# Side-chain changes in a minibinder against a Vulcanisaeta protein

The target was the water stress and hypersensitive response domain-containing protein from Vulcanisaeta, or possibly one domain of it.

Target sequence: MSGLAFKAVGIRYDYLHAERLQLIPQQTPITFNVNLVIGPNALVRGDVVEIPFSLAASSNPSLVNISIRGALVIQGDAKQIEDIAKSINSGKPPQFVQVMIGQYVFFEVNLLLKELGIPPAMPITPQPQQRQGEGIMYA

Starting minibinder sequence: GKKLTYELKFSDGKVLKFEFDEEDYEYEEEEEEFSFAYEAFEYAKELAKEYKNDMQMQLSILMDFNGVAMMFLYNGEVDKAKETMQYALNN

Structure prediction before any mutation:
């Protein structure tokens, strides 16, 4: 992993669902309950691992539902791929997998919210609201 | 407080500040001057090049790119936000 780059890294979305459940009153504060699941059954095919993920997010108050399913696809050294798959299948996805899936799915959620006309508030991460994005790094 | 301040803190500790007026309607309803977001994007690219051999830093820099993408998105620059995330994916 470190020192050797993967041959290819990609994200495949298999299902994207976003729906507005009702008209959204002006300036309504919205928070989200988010459930992101990675794995647990990574699929290895030669030098490629596919790592499934699914996200369900619902707002409070109940105005929006979002559901995303897909896979992080990594091609690289066969040993690295096997090690990644073993970690995922044992319920311990590597940090870089968690970060990559989280960051890209988080962006997709916000894109979907924008398409629905919902203000892009801080919907998912424990956002430091201190003086406004004192670090827009959402982790 | 009629002013909003946003800070973007990069993985190397650098802080860029963005401020806009929220007088009566202050918003990004019209695209805010986005030169700040472009500056942030260029900085993230330089940082990624500098630390290309440091896996832990690369993961942290991915979060920096996400922050930049959110800035573009808030400014209404959807295509640029997508481009930012795609750049990060391609390294």
């Amino acid at each position: 992993m470190s020192g050797l780059a993967f041959k290819a890294v990609g994200i495949r979305y298999d299902y994207l669902h976003a729906e507005r459940l009702q008209l959204i009153p002006q300036q309504t504060p919205i928070t989200f309950n988010v459930n992101l699941v990675i794995g647990p059954n990574a699929l290895v095919r030669g030098d490629v691992v596919e790592i499934p993920f699914s996200l369900a997010a619902s707002s409070n108050p109940s105005l929006v539902n979002i559901s995303i399913r897909g896979a992080l696809v990594i091609q690289g050294d066969a040993k690295q791929i096997e090690d990644i798959a073993k970690s995922i299948n044992s319920g311990k996805p590597p940090q870089f997998v968690q970060v990559m899936i989280g960051q890209y799915v988080f962006f997709e959620v916000n894109l979907l919210l924008k398409e629905l006309g919902i203000p892009p508030a801080m919907p998912i991460t424990p956002q430091p609201q201190q003086r406004q994005g004192e670090g827009i790094m959402y982790a | 407080g009629k002013k909003l301040t946003y800070e973007l803190k990069f993985s190397d500790g650098k802080v860029l500040k963005f401020e806009f007026d929220e007088e009566d309607y202050e918003y990004e309803e019209e695209e805010e001057e986005f030169s700040f977001a472009y500056e942030a994007f260029e900085y993230a690219k330089e940082l990624a090049k500098e630390y290309k051999n440091d896996m832990q830093m690369q993961l942290s820099i991915l979060m920096d790119f996400n922050g930049v993408a959110m800035m573009f998105l808030y400014n209404g620059e959807v295509d640029k936000a997508k481009e930012t995330m795609q750049y990060a994916l391609n390294n």

All structures and binding effects were predicted by computer, and none was measured.

## The second helix and the first strand

The first variant made two changes in the binder's second helix, L62F + L73W. L62 had rested against target M100, Q103 and Y104, and L73 against target N110, L111 and K114. The variant ranked far below the starting design and was dropped. It could not be placed reliably on the target. One or both rings may have been too bulky for the space a leucine had filled.

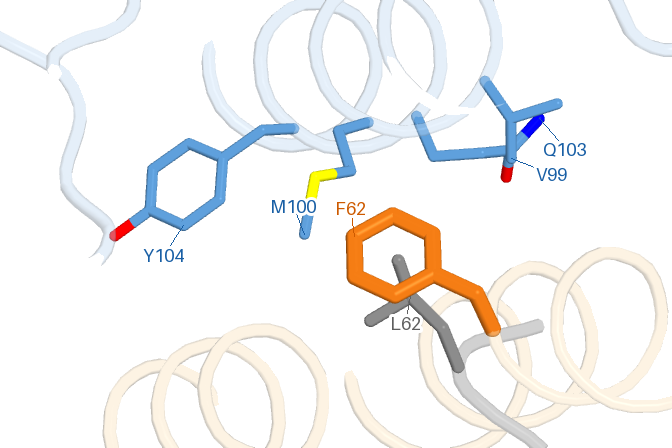
Binder change L62F near target V99, M100, Q103 and Y104, with the old side chain gray, the new one orange and target residues blue. Here and below, any dashes link polar atoms that lie close in one sampled model; the text goes by what most predictions agree on, which may be fewer bonds.

In E7V + Y74F, binder E7 on the first strand had no lasting target contact, while Y74 on the second helix lay against target P120 and hydrogen-bonded to its backbone. The ranking hardly moved, and the starting design was retained. In a shifted pose, F74 still met P120 without the hydrogen bond, suggesting that the hydroxyl was dispensable.

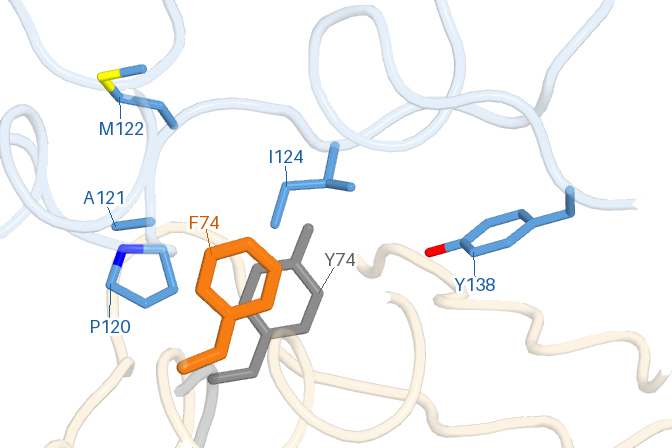
Binder change Y74F beside target P120, A121, M122, I124 and Y138.

E7K + K9Y replaced two first-strand residues, neither in regular contact with the target. The modelled interface was about as good as before, and neither change was kept. The binder moved, and Y9 touched target G133 and E134, forming a backbone-to-backbone hydrogen bond with G133. This stretch near the target's end may be too flexible to reward extra contacts.

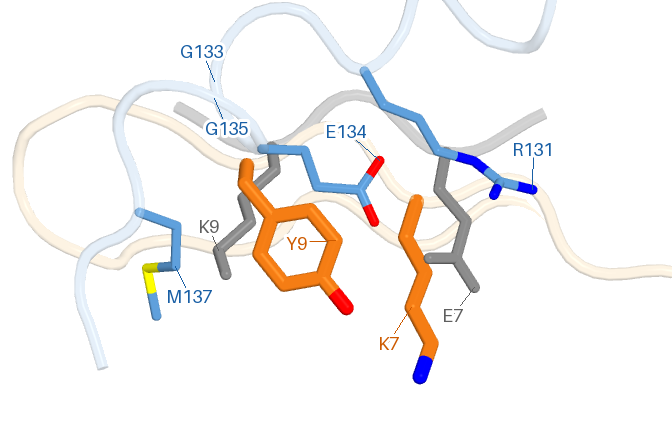
Binder changes E7K + K9Y with target R131, G133, E134, G135 and M137.

## Around target Y104 and F107, and the binder's strand

E7D + L89F paired the non-contacting strand position with binder L89 in the third helix, which touched target V9 and Y104 and hydrogen-bonded to Y104 through its backbone. The modelled interface deteriorated, so the pair was discarded. The pose shifted, bringing D7 against target I136. F89 met target V9, M100 and Y104 but lacked the hydrogen bond. The larger ring may have fitted poorly, though its effect was not separated from that of E7D.

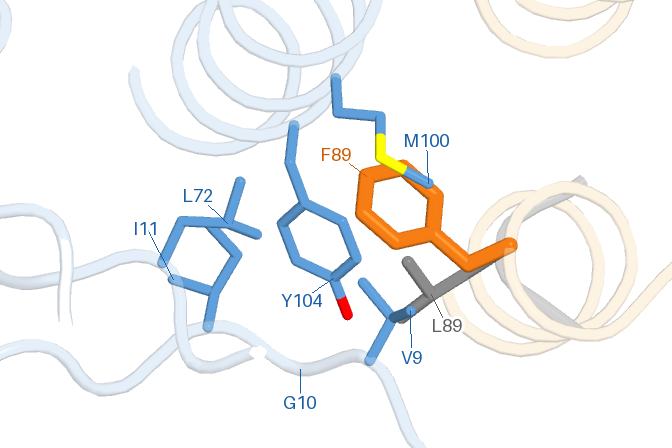
Binder change L89F among target V9, G10, I11, M100 and Y104.

Next came L62Y + A88W. Binder L62 sat against target M100, Q103 and Y104, whereas A88 in the third helix only grazed Y104. This variant ranked much lower than the starting design and was rejected. No dependable binding arrangement emerged, possibly because large aromatic side chains crowded the surface around target Y104.

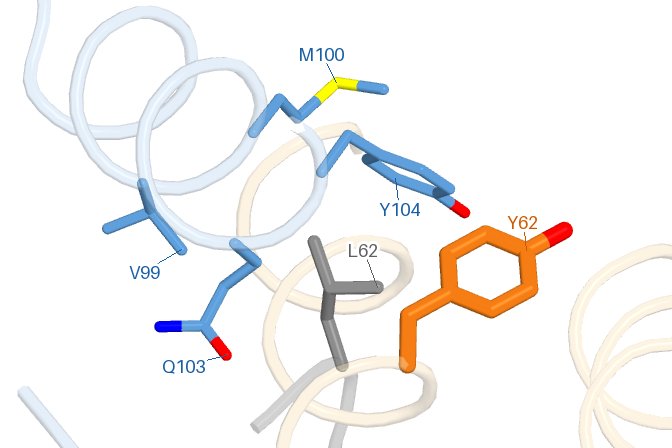
Binder change L62Y, laid onto the earlier design's pose, with target V99, M100, Q103 and Y104.

D64N + A69S altered the second helix, where D64 had no consistent partner and A69 lay against target F107. The pair was predicted to destabilize the complex and was set aside. The binder's placement became uncertain. A plausible cause was the serine hydroxyl, since burying a polar group against a phenyl ring costs it its bonds to water.

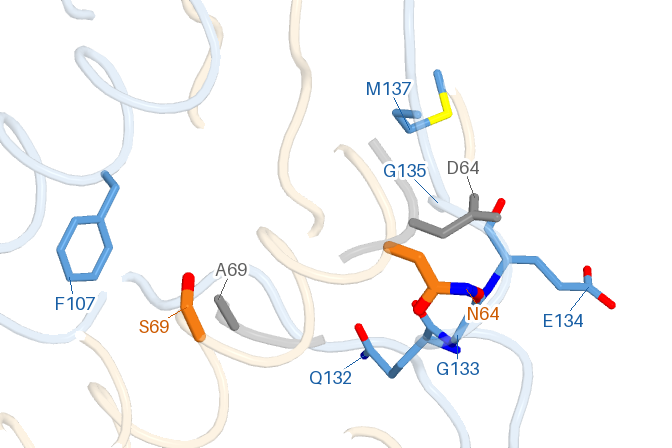
Binder changes D64N + A69S with target F107, Q132, G133, E134 and M137.

On the first strand, T5A + K9V replaced a threonine that brushed target R131 and Q132 and a lysine with no persistent contact. The variant ranked level with the starting design, which stayed in place. The pose shifted and neither new residue held on to the target, so these side chains seemed to contribute little.

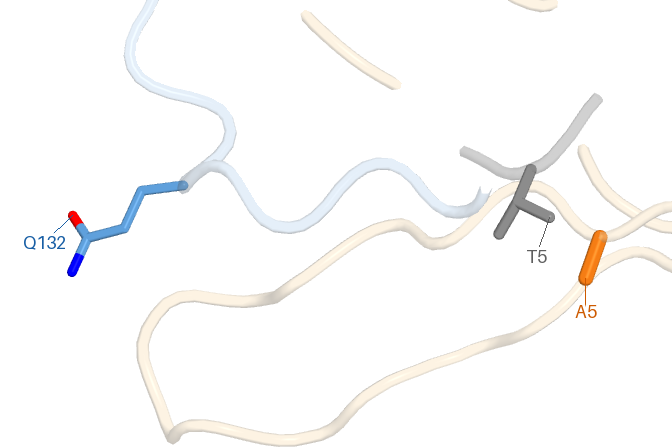
Binder change T5A beside target Q132.

E7L + L89P again changed the uninvolved binder E7 along with L89, the partner of target V9 and Y104. Predicted stability was essentially unchanged, and the pair was not adopted. In the shifted complex, L7 grazed target M137 and P89 still touched V9 and Y104. Binder L59 gained contact with target M100, while binder M85 lost its backbone hydrogen bond to Y104. Proline's compact, nonpolar ring may have covered enough of the patch to stand in for leucine.

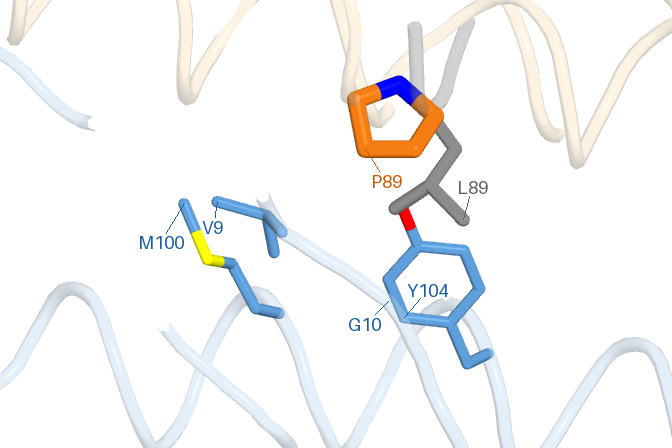
Binder change L89P near target V9, G10, M100 and Y104.

## Target V99 and Q103, and the rim of the interface

M63Y + G67D fell in the second helix, where M63 leaned on target V99 and Q103 and G67 had no regular contact. The modelled interface improved, and this became the best design so far. With a shift in pose, Y63 kept both partners and D67 reached target Q129. Tyrosine may have offered V99 and Q103 a broader, more rigid surface, and replacing glycine may have steadied the helix, but neither change was tested alone.

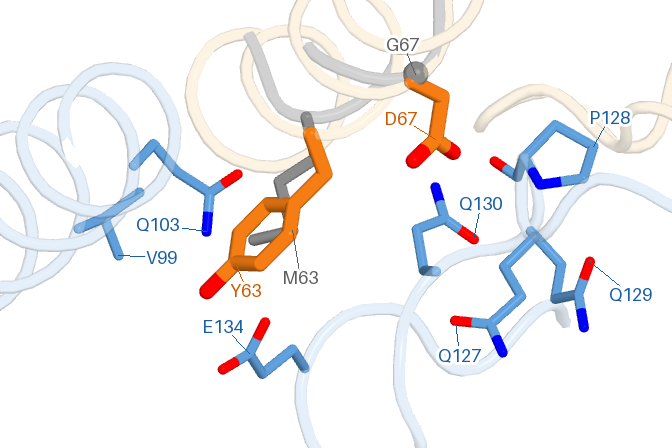
Binder changes M63Y + G67D with target V99, Q103, P128 and Q129.

On that background, E50K + M71D changed a first-helix glutamate that did not engage the target and a second-helix methionine that lightly touched target M122. The variant ranked higher, and both changes were carried forward. The pose shifted, yet neither K50 nor D71 made a lasting contact, so the contacts did not explain the gain.

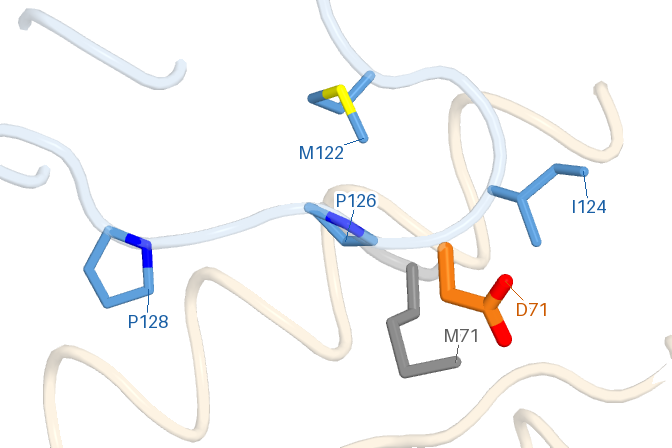
Binder change M71D near target M122, I124, P126 and P128.

N53D put a negative charge on a binder loop residue that had no stable contact with the target. It made no appreciable difference to the ranking and was left out. D53 found no partner either, as expected for a position away from the interface.

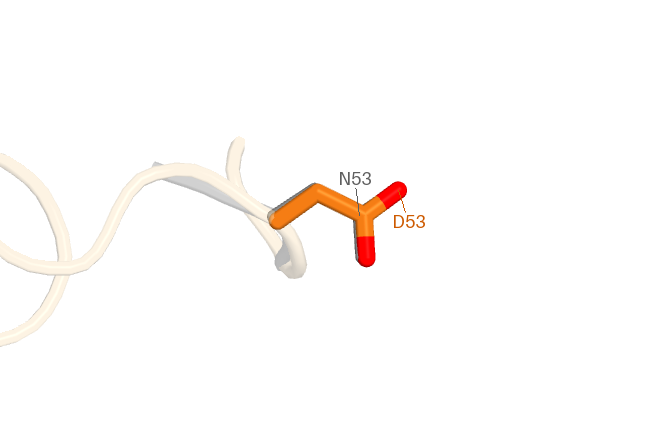
Binder change N53D, with no target residue close enough to draw.

V78T changed a third-helix valine that rested on target K114. The modelled interface neither improved nor deteriorated, and valine was retained. The binder shifted and T78 hydrogen-bonded to K114. Trading a nonpolar contact for a bond that competes with water probably brought little net benefit.

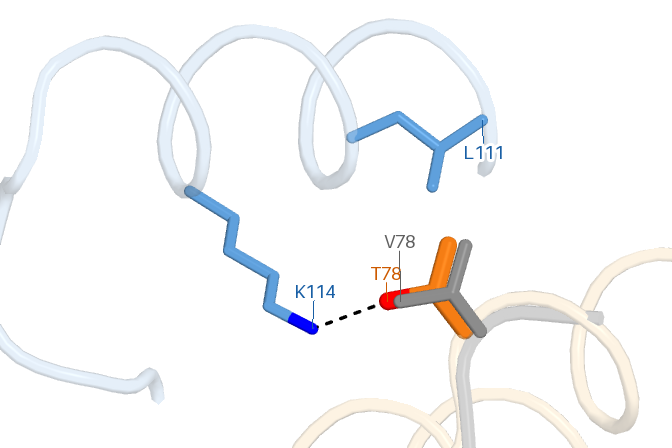
Binder change V78T beside target L111 and K114.

## Along the target helix and its flanks

A88P replaced the alanine near the end of the binder's third helix that only skimmed target Y104. The change was predicted to stabilize the complex and joined the best design so far. P88 touched Y104 just as lightly. Meanwhile, binder L62 lost a contact with target V99, and binder L89 lost one with target G10 as well as its backbone hydrogen bond to Y104. These losses did not account for the gain, although proline may have favorably restrained the helix end.

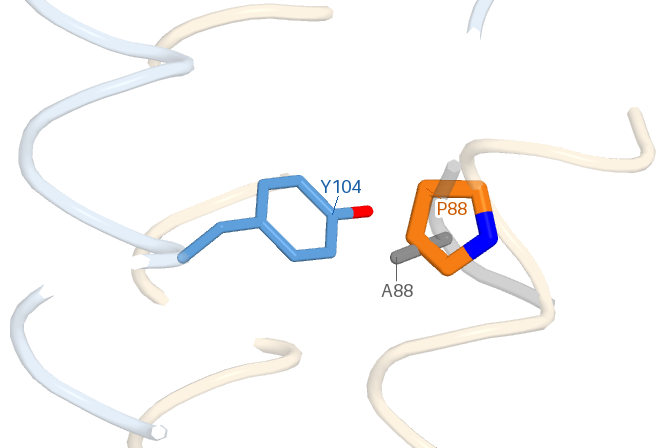
Binder change A88P next to target Y104.

L62Y was then made alone, at the binder leucine seated against target M100, Q103 and Y104. It ranked lower than the best design so far, and leucine stayed. Y62 kept M100 and Y104 but exchanged Q103 for target V99, which binder L59 no longer touched. The longer, rigid side chain apparently disturbed its neighbor's fit.

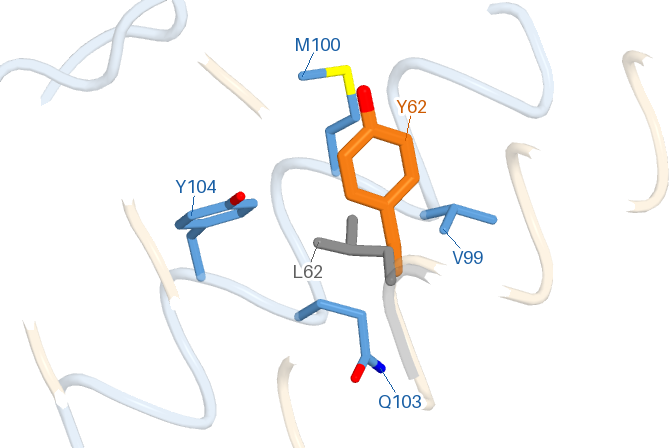
Binder change L62Y among target V99, M100, Q103 and Y104.

Y6W + M70W introduced two tryptophans. Binder Y6 on the first strand had no regular contact by this stage, while M70 in the second helix lay across target F106, F107 and N110. The modelled interface deteriorated sharply, and the pair was dropped. W6 found no partner, and W70 touched target N110 and I124 but neither phenylalanine. Binder N66 also lost F106, and binder K82 lost F107. Flexible methionine probably fitted beside these rings in a way that a rigid indole could not.

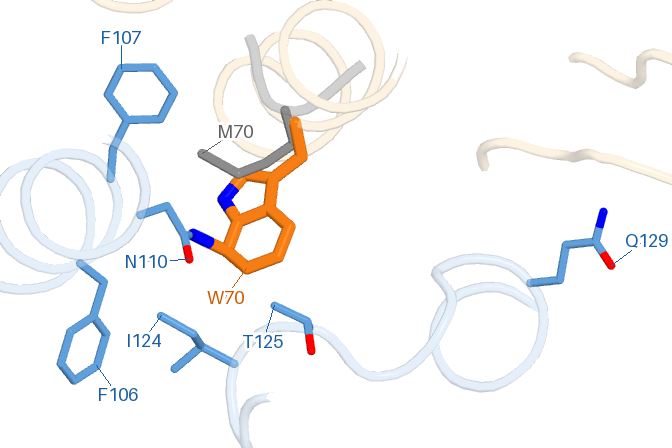
Binder change M70W with target F106, F107, N110 and I124.

In D64E + N66G, binder D64 had no settled partner, whereas N66 in the same helix touched target F106 and hydrogen-bonded to both the backbone and side chain of target Q103. The pair was predicted to destabilize the complex greatly and was rejected. The binder took a different pose, with E64 still unengaged and G66 only brushing Q103. Glycine likely removed a polar anchor and may also have loosened the helix.

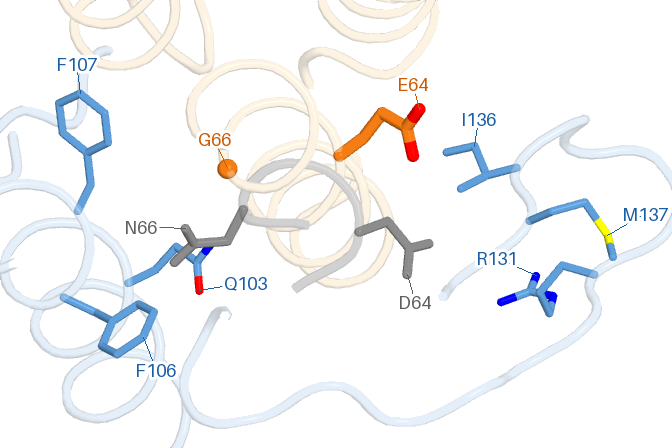
Binder changes D64E + N66G with target Q103, F106, F107, R131 and M137.

L62M + N66Q changed two binder residues that met target Q103, with L62 also touching target M100 and Y104, and N66 target F106. The ranking fell far below the best design so far, and neither change was kept. In a shifted pose, M62 retained its partners. Q66 kept F106 and the bond to the Q103 backbone but lost the bond to its side chain. Binder L73 gained target F107, while binder M85 lost its backbone hydrogen bond to Y104. Glutamine's extra carbon may have misplaced the amide, though L62M could also have contributed.

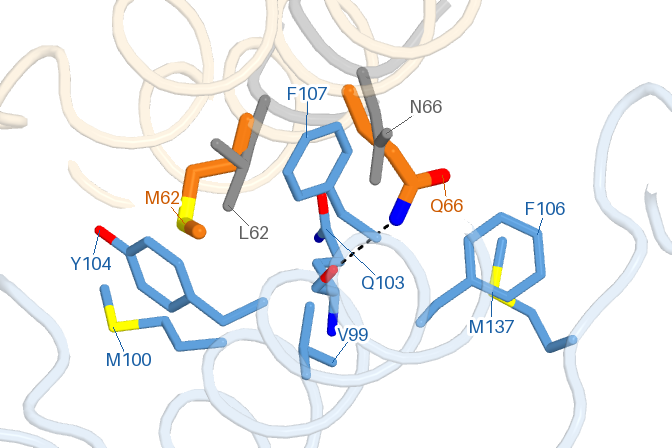
Binder changes L62M + N66Q with target M100, Q103, Y104 and F106.

Y6W + L89T combined the non-contacting strand tyrosine with the third-helix leucine that covered target V9 and Y104. The variant ranked lower and was discarded. As the pose shifted, W6 grazed target M137 and T89 held only Y104. Binder M55 gained target F6, and binder L59 lost target Q95. Threonine was perhaps too polar for the patch at V9, which proline had still reached, but Y6W could not be ruled out.

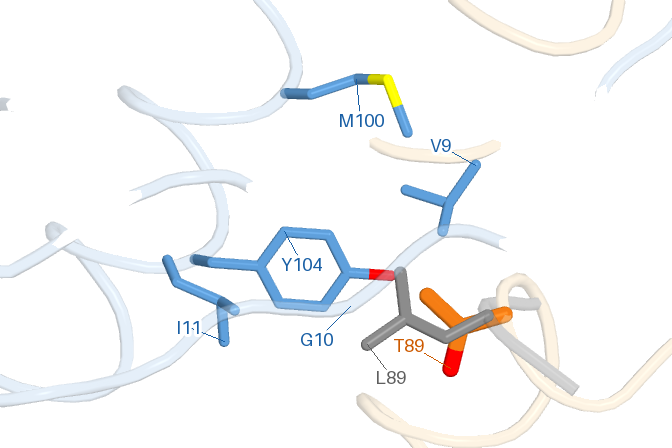
Binder change L89T near target V9, G10, I11, M100 and Y104.

D64N + Y74W changed the second helix at D64, still without a partner, and Y74, which by then simply rested on target P120. The ranking stayed about level, and the pair was not taken up. The pose shifted, N64 remained unengaged, and W74 touched target K114 as well as P120, suggesting room for a larger ring at this edge. The apparent tolerance of D64N also pointed to A69S as the cause of the earlier decline, although the backgrounds differed.

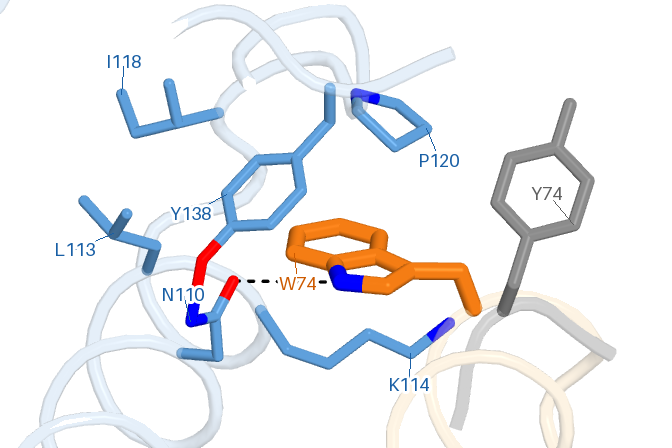
Binder change Y74W with target N110, L113, K114, I118 and P120.

## The whole interface

The best design overall carried E50K + M63Y + G67D + M71D + A88P. It ranked far higher than the starting design, and its interface was predicted with confidence.

Final minibinder sequence: GKKLTYELKFSDGKVLKFEFDEEDYEYEEEEEEFSFAYEAFEYAKELAKKYKNDMQMQLSILYDFNDVAMDFLYNGEVDKAKETMQYPLNN

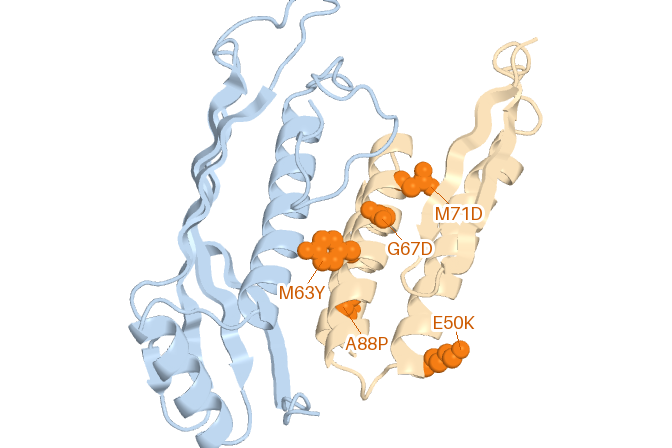
The final complex, with the target pale blue, the binder pale orange and side chains that differ from the start as orange spheres.

The predictions favored a binder whose second and third helices laid a mostly nonpolar face along the target helix from Q95 to K114. Binder M55, L59, L62 and Y63 covered the stretch holding target F96, V99 and M100. Binder A69, M70, A81, K82 and M85 surrounded target F107, and binder L73 met target L111 and K114. Hydrogen bonds ran from binder Q56 to target Q95, from binder N66 to target Q103, and from the backbone of binder M85 to target Y104.

On the binder, the predictions preferred leucine at 62, asparagine at 66, a small nonpolar residue at 69, flexible methionine at 70 and a nonpolar, nonaromatic residue at 89, while 74 accepted each aromatic ring tried. Most of these preferences were inferred from paired changes. Y63 with D67 and K50 with D71 were favored as pairs, and proline at 88 on its own. Changes confined to the first strand or the loop brought no predicted gain. The variants to avoid were those that put large rings at 62, 70, 73 or 89, hydroxyl groups at 69 or 89, or a shorter or longer residue in place of N66.